The starting design is a 78-residue minibinder against glutaconyl-CoA decarboxylase subunit gamma. Its long first helix lies across the target, two further helices flank it, and a short C-terminal strand pairs with a target strand. All structures and binding outcomes here are computed, not measured.

Target: MMKTYEVEVNGKVYAVKIKEVDEASFDNLSQSATPSSSSPASASTSGSGIAVNSPMPGKIVSVKVTVGQQVNAGDTLCVLEAMKMENEVVAPEDGTVREVLVSEGQSVDSGDVLLRL

Starting binder: SDWEEAFVRFVMSLQNMARIIAKNLDSKKARELYRMYYDVINNPDLKPSKFGKEFLKFMRRVAKRFPEVEITVREVDN

Computed backbone of the complex, before any changes:
Amino acid sequence: MMKTYEVEVNGKVYAVKIKEVDEASFDNLSQSATPSSSSPASASTSGSGIAVNSPMPGKIVSVKVTVGQQVNAGDTLCVLEAMKMENEVVAPEDGTVREVLVSEGQSVDSGDVLLRL
Amino acid sequence: SDWEEAFVRFVMSLQNMARIIAKNLDSKKARELYRMYYDVINNPDLKPSKFGKEFLKFMRRVAKRFPEVEITVREVDN
Repeated sequence: MMKTYEVEVNGKVYAVKIKEVDEASFDNLSQSATPSSSSPASASTSGSGIAVNSPMPGKIVSVKVTVGQQVNAGDTLCVLEAMKMENEVVAPEDGTVREVLVSEGQSVDSGDVLLRL
Repeated sequence: SDWEEAFVRFVMSLQNMARIIAKNLDSKKARELYRMYYDVINNPDLKPSKFGKEFLKFMRRVAKRFPEVEITVREVDN
């Protein structure tokens, strides 16, 4: 089911389409996460820095940054192709790229760490 | 899958709006806007049946936080 919104920003109008999926068909069938054991509650993220994760499965189209590069919030770090749509993965805050864990053409899954700031 | 397409469209829509709005903000405010964006897409309680509601919530929060940007959002259903 598609919902359409009109957004006006400083006098310019944009059309936004949001797809919604009925929970009844997914909550009962595909989510058997009853034990919440898919992520242990010991959230000891011992890693330092900020991990930038892929929000969805896809393929890395290009990587725009290298280790040691300083970035600002909103800077494009890489481009991810998902469902035939290109999405830019942007920095969530300012930092210096500490690790780049993916390469152009690499497939990634939801939650995979792409790089660290 | 329908879930993955819905999520990809949702993320893309939020990011596009954030990019458009950030062009009207200084770098400090742009950082805050992108944090708000990431907070929404990384929310573990996010549900595909509520993506429209979450989009409206995000747009209203941004409009309230950055009143110097004139933002209006409405649902078009007809």

Each variant is built on the current lead, initially this design, and substitutions always refer to the binder.

The first variant combines F7M, M12Q, K47R and E75L. F7 rests on target P55 and M56, M12 on target M85, K47 pairs with target E23, and E75 meets target Y5. The predicted effect on binding is neutral. Q12 gains a hydrogen bond to the target E86 backbone and L75 reaches target K3, but M7 and R47 keep only glancing contacts, so gains may offset losses.

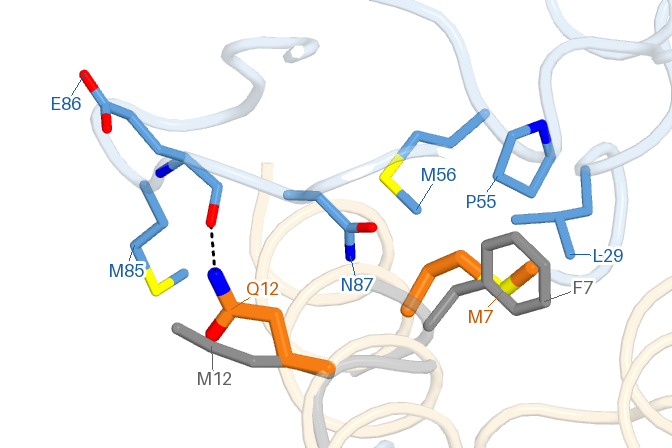
M12Q and F7M near target P55, M56, M85 and E86, with old side chains gray, new ones orange and target residues blue. Throughout, dashed lines are the polar contacts of just the one model drawn; some don't hold up in repeat predictions, and the text doesn't count them.

F7M and E75L return with N16R and S27K, at two positions lacking steady target contact. Predicted binding is about the same. R16 hydrogen-bonds to the target A15 backbone and K27 to target N72, though such bonds may earn little when water competes for them.

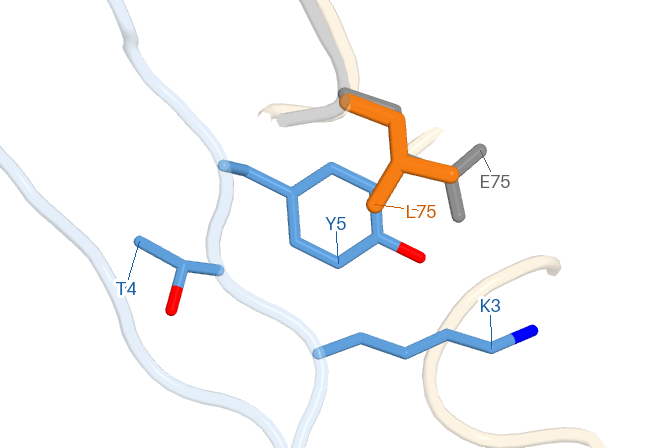
E75L beside target K3, T4 and Y5.

Y38L and F55R replace two aromatics: Y38 lies on target V90 and P92 and hydrogen-bonds to the V90 backbone, while F55 covers target Y5, V7, V16 and I18. In silico, the pair should lower affinity sharply. No reliable pose emerges. Burying a charge in a hydrophobic patch is probably costly, but losing the tyrosine could also contribute.

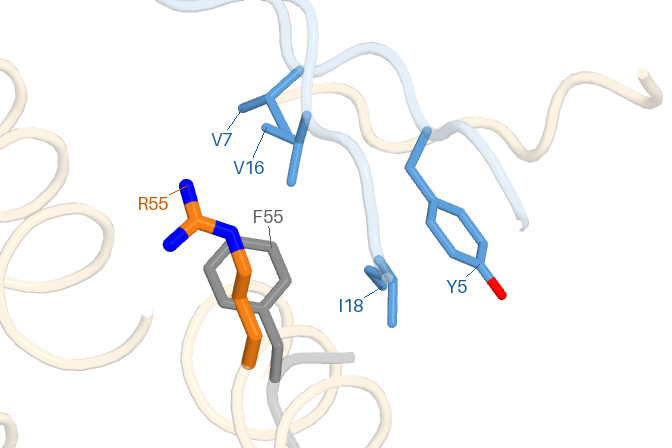
F55R with target Y5, V7, V16 and I18.

Next come R19H, Y38K, E68K and E70R. R19 forms a salt bridge with target E88, Y38 holds target V90, E68 grazes target N10, and E70 binds N10 through its backbone. With these introduced, binding is expected to weaken greatly. The backbone bonds survive, but the salt bridge and tyrosine contacts vanish, and binder F7 loses its contacts too. The changes at 19 and 38 are the likelier causes.

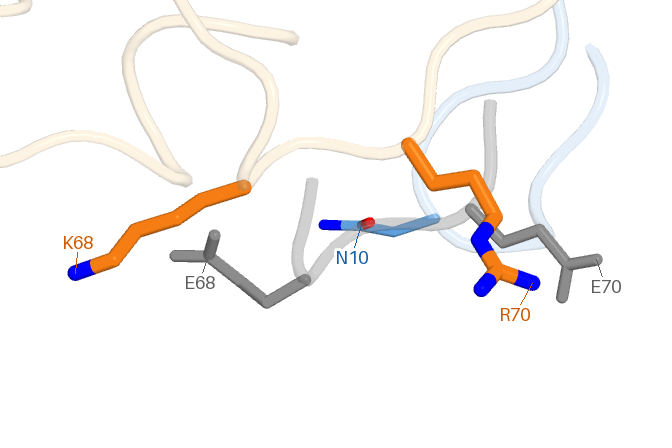
E70R and E68K near target N10.

M17F and S49K alter a methionine lying on target V7, Y14 and V16 and a serine hydrogen-bonded to target E23. Next to the current lead, the variant is predicted to bind equally well. F17 extends to target V9, while K49 pairs with target E23 as binder K47 lets go, apparently exchanging one salt bridge for another.

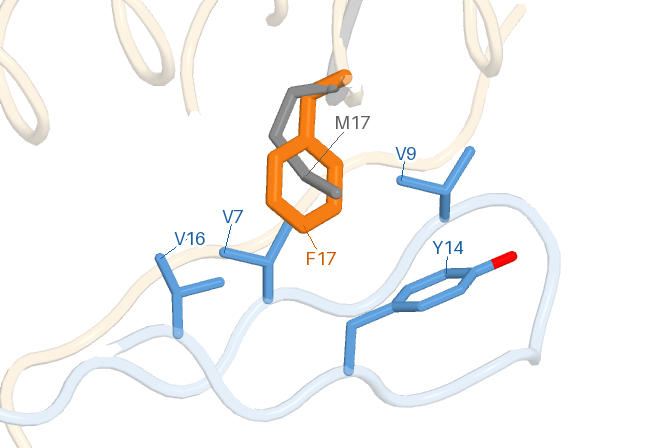
M17F among target V7, V9, Y14 and V16.

M12A removes the side chain resting on target M85, and A18V enlarges one without steady contact. The modelled complex shows no real difference in binding. A12 only brushes target N87 and V18 stays unengaged, suggesting that the methionine contributes little.

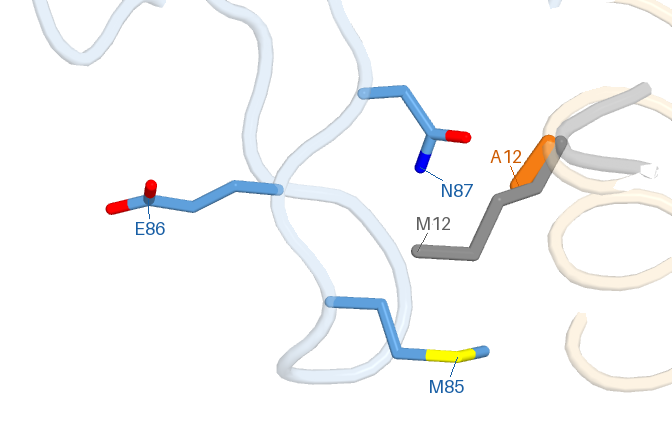
M12A near target M85, E86 and N87.

In G52F with R74K, the glycine's backbone bonds to target Y5 and E20, and the arginine pairs with target E6. The computed effect on binding is neutral. F52 spreads over the target's N-terminus and I18 to E20, but the E6 salt bridge and binder S49's backbone bond to target V21 disappear, perhaps cancelling the gain.

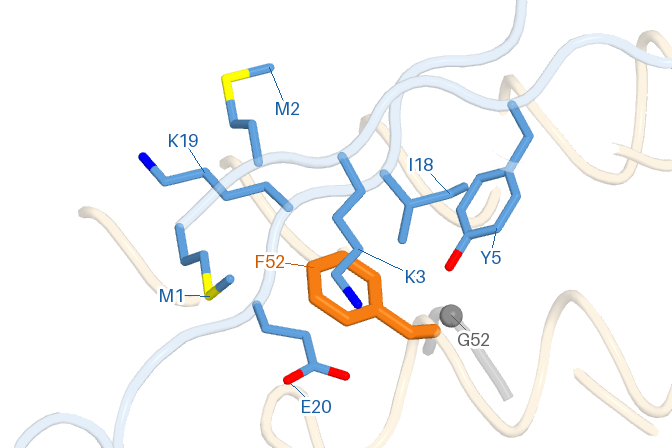
G52F with target M1 to K3, Y5 and I18 to E20.

I20Y and E75W put aromatics where isoleucine touches target V9 and Y14 and glutamate touches target Y5. Predicted binding stays level. Y20 keeps only Y14 and W75 still meets only Y5, so the extra bulk finds no new partners.

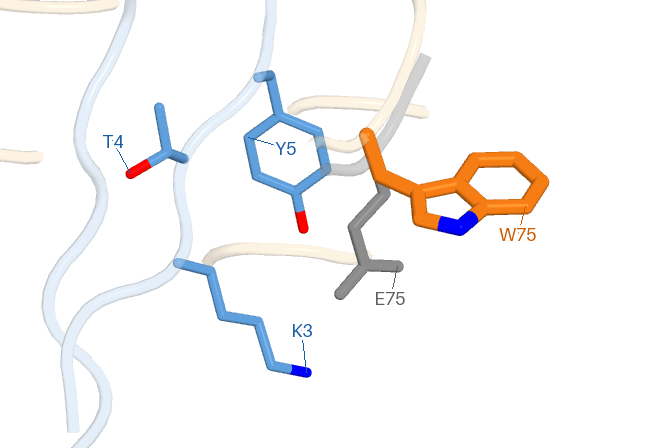
E75W beside target K3, T4 and Y5.

V8A trims a valine nestled among target M56, A82, M83 and M85, while E70R revisits the backbone contact with target N10. In silico, they should not alter affinity. A8 retains M56 and M83, evidently enough, and R70 keeps its backbone bonds, which need no particular side chain.

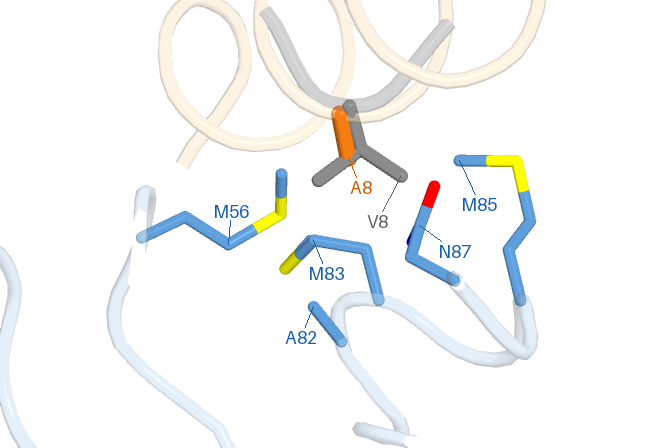
V8A among target M56, A82, M83 and M85.

E4L and I71S change two lightly engaged residues, E4 near target P57 and M83, and I71 near target V7 and E8. With both introduced, binding is predicted to improve, and this becomes the current lead. L4 settles against P57 and M83, a nonpolar surface that plausibly suits leucine better than a carboxylate. S71 now contacts target V9, so the credit cannot be assigned to either alone.

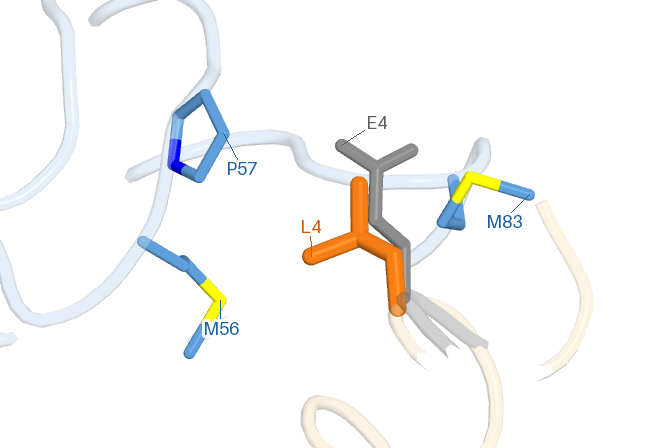
E4L with target M56, P57 and M83.

D2E lengthens the aspartate paired with target K19, and F55E replaces the ring covering target Y5, V7, V16 and I18. The variant is predicted to bind far worse than the current lead, and cannot be placed with confidence. D2E is conservative, and both charges tried at 55 accompany a lost pose, which points to a need for a hydrophobic residue there.

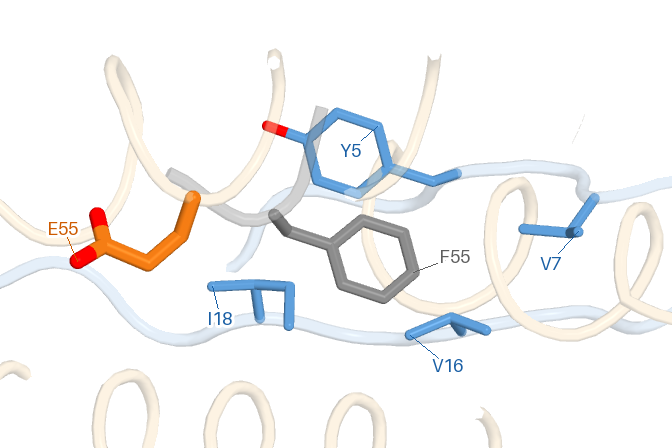
F55E, laid onto the earlier design's pose, with target Y5, V7, V16 and I18.

W3P, M12Q, K47R and E70K arrive together. W3 grazes target V21 and K47 target E23, M12 touches target M85 and N87, and E70 bonds to target N10. The modelled complex shows a gain in binding, and all four are carried forward. P3 meets target F26 and L29, Q12 bonds to the target E86 backbone, and R47 and K70 behave much like their predecessors. Proline suits a helix's first turn and finds nonpolar partners here, making it a plausible but unproven source of the gain.

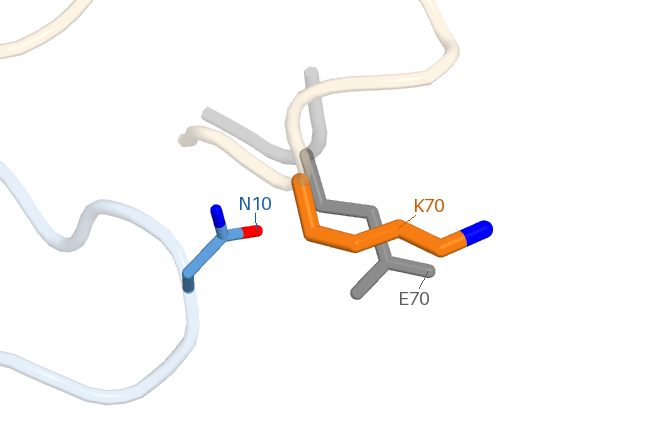
E70K beside target N10.

R9I replaces an arginine resting on target M85, and N16R an asparagine without steady contact. The predicted effect is an improvement, giving a new current lead. I9 contacts target K19 and M85, while R16 lies against target Y14 and bonds to the target A15 backbone. Isoleucine may fit the lysine's aliphatic stem while removing a nearby like charge. N16R appeared earlier in a neutral variant, which hints at R9I without isolating it.

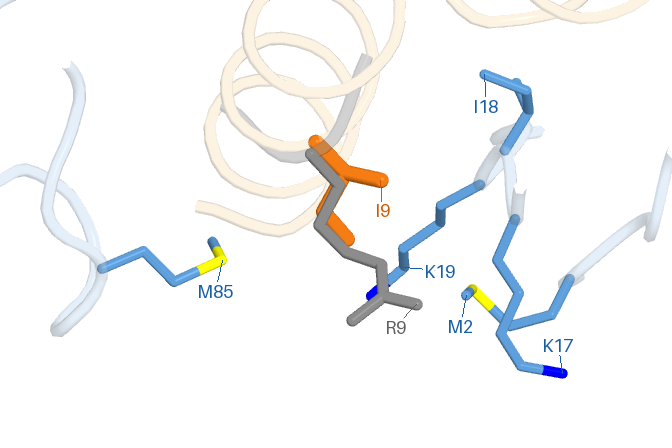
R9I with target K17, I18, K19 and M85.

Y37E and K53F affect marginal contacts, Y37 with target V90 and K53 with target Y5 and E20. Predicted binding is much weaker. E37 has no steady partner, F53 remains marginal, and binder Y34 and Y38 release target V90. A disturbed second helix is possible, but the contacts leave the size of the drop unexplained.

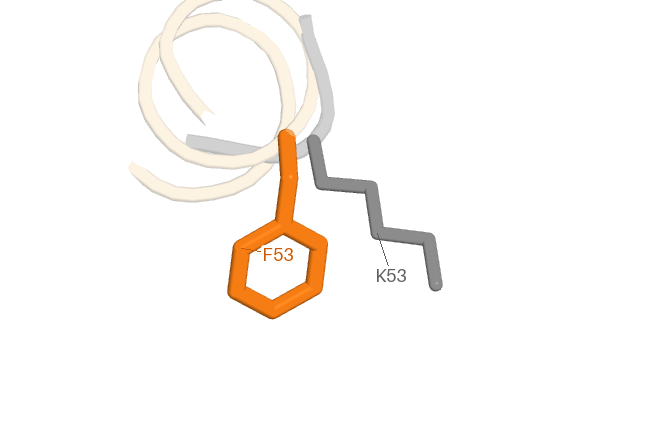
K53F, with no target residue close enough to be drawn.

N42H changes a residue without steady contact, and L56E one resting on target Y5. In silico, affinity should hardly move. H42 touches target P55 and bonds to the target N53 backbone, while E56 hydrogen-bonds to Y5. These additions may offset a looser hold on target V90.

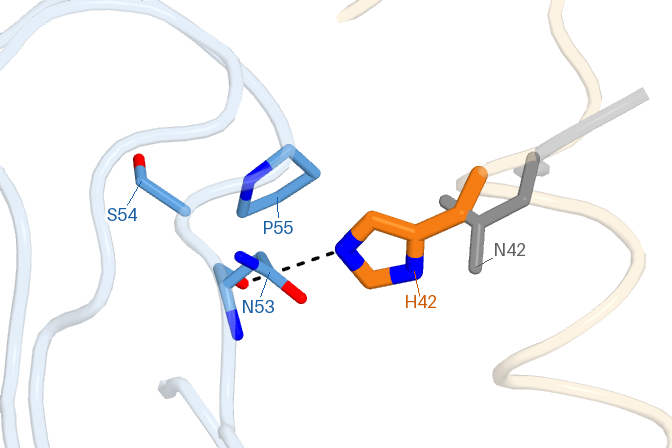
N42H near target N53, S54 and P55.

N42H is then paired with F7M, where the phenylalanine lies on target M56. With both introduced, binding is expected to stay about the same. M7 touches target P55 and M56, and H42 repeats its contacts. Binder Y34 and Y38 again release target V90, so that loss alone cannot account for the drop with Y37E and K53F.

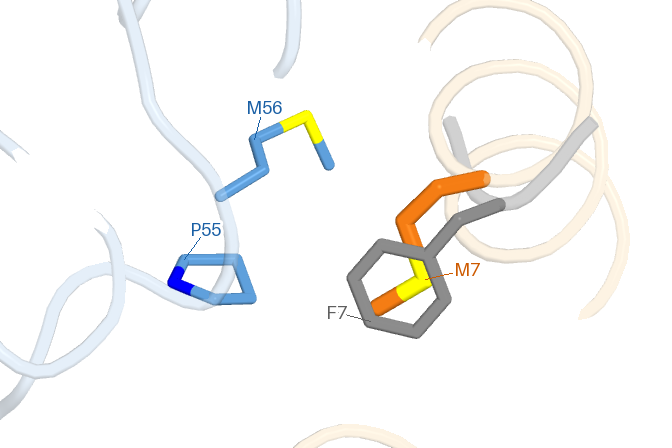
F7M against target P55 and M56.

D2R reverses a charge touching target V21, and S13D replaces a serine bonded to the target K17 backbone. The variant is predicted to bind as well as the current lead. R2 only skims V21, and D13 contacts target V16 and I18. Tolerance of a reversed charge at 2 further implicates F55E in the earlier collapse.

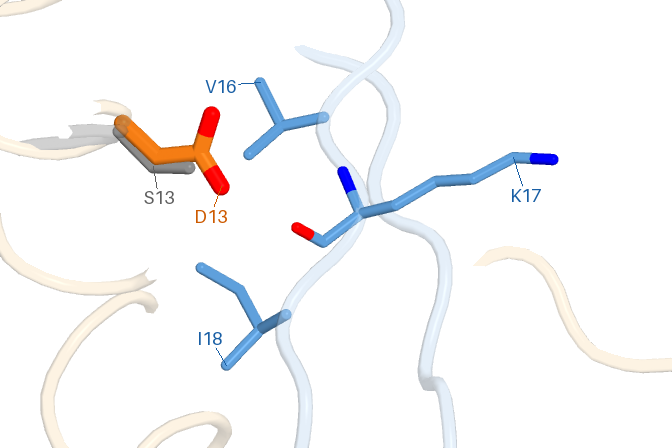
S13D beside target V16, K17 and I18.

A18V returns at its unengaged position alongside N24K, where the asparagine hydrogen-bonds to target N10. The modelled binding shows no real difference. V18 still finds no partner, and K24 trades the bond for contact with target V9, apparently an even exchange.

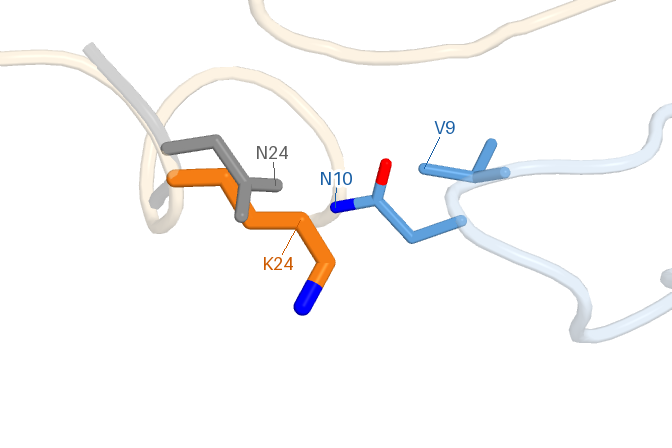
N24K near target V9 and N10.

The best design overall carries W3P, E4L, R9I, M12Q, N16R, K47R, E70K and I71S. It is predicted to bind far better than the start, with a confidently modelled interface.

Final binder: SDPLEAFVIFVQSLQRMARIIAKNLDSKKARELYRMYYDVINNPDLRPSKFGKEFLKFMRRVAKRFPEVKSTVREVDN

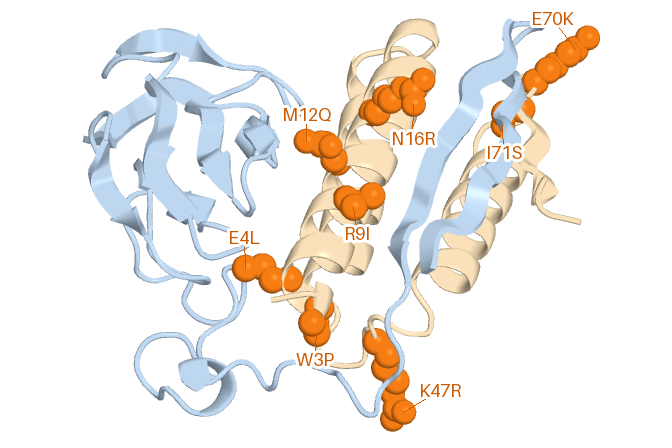
The final complex, target pale blue and binder pale orange, with side chains that differ from the start as orange spheres.

The predictions favor a binder that covers the target's hydrophobic strand surface with F55, M17 and I20, and pairs with its edge strand through the backbone of positions 70 to 76, where side chains at 70, 74 and 75 can vary. Early in the first helix, they favor nonpolar residues: proline at 3 by target F26, leucine at 4 by target M83, and isoleucine at 9 by target K19 and M85, though each arrived with other substitutions. Q12 and R16 supply hydrogen bonds to the target backbone.

They also favor keeping binder Y38 by target V90 and R19 by target E88, along with Y37 and K53, since variants replacing these fare badly, albeit never singly. Above all, they argue against a charge at 55. Extra bulk or added hydrogen bonds around the rim seldom raise predicted affinity.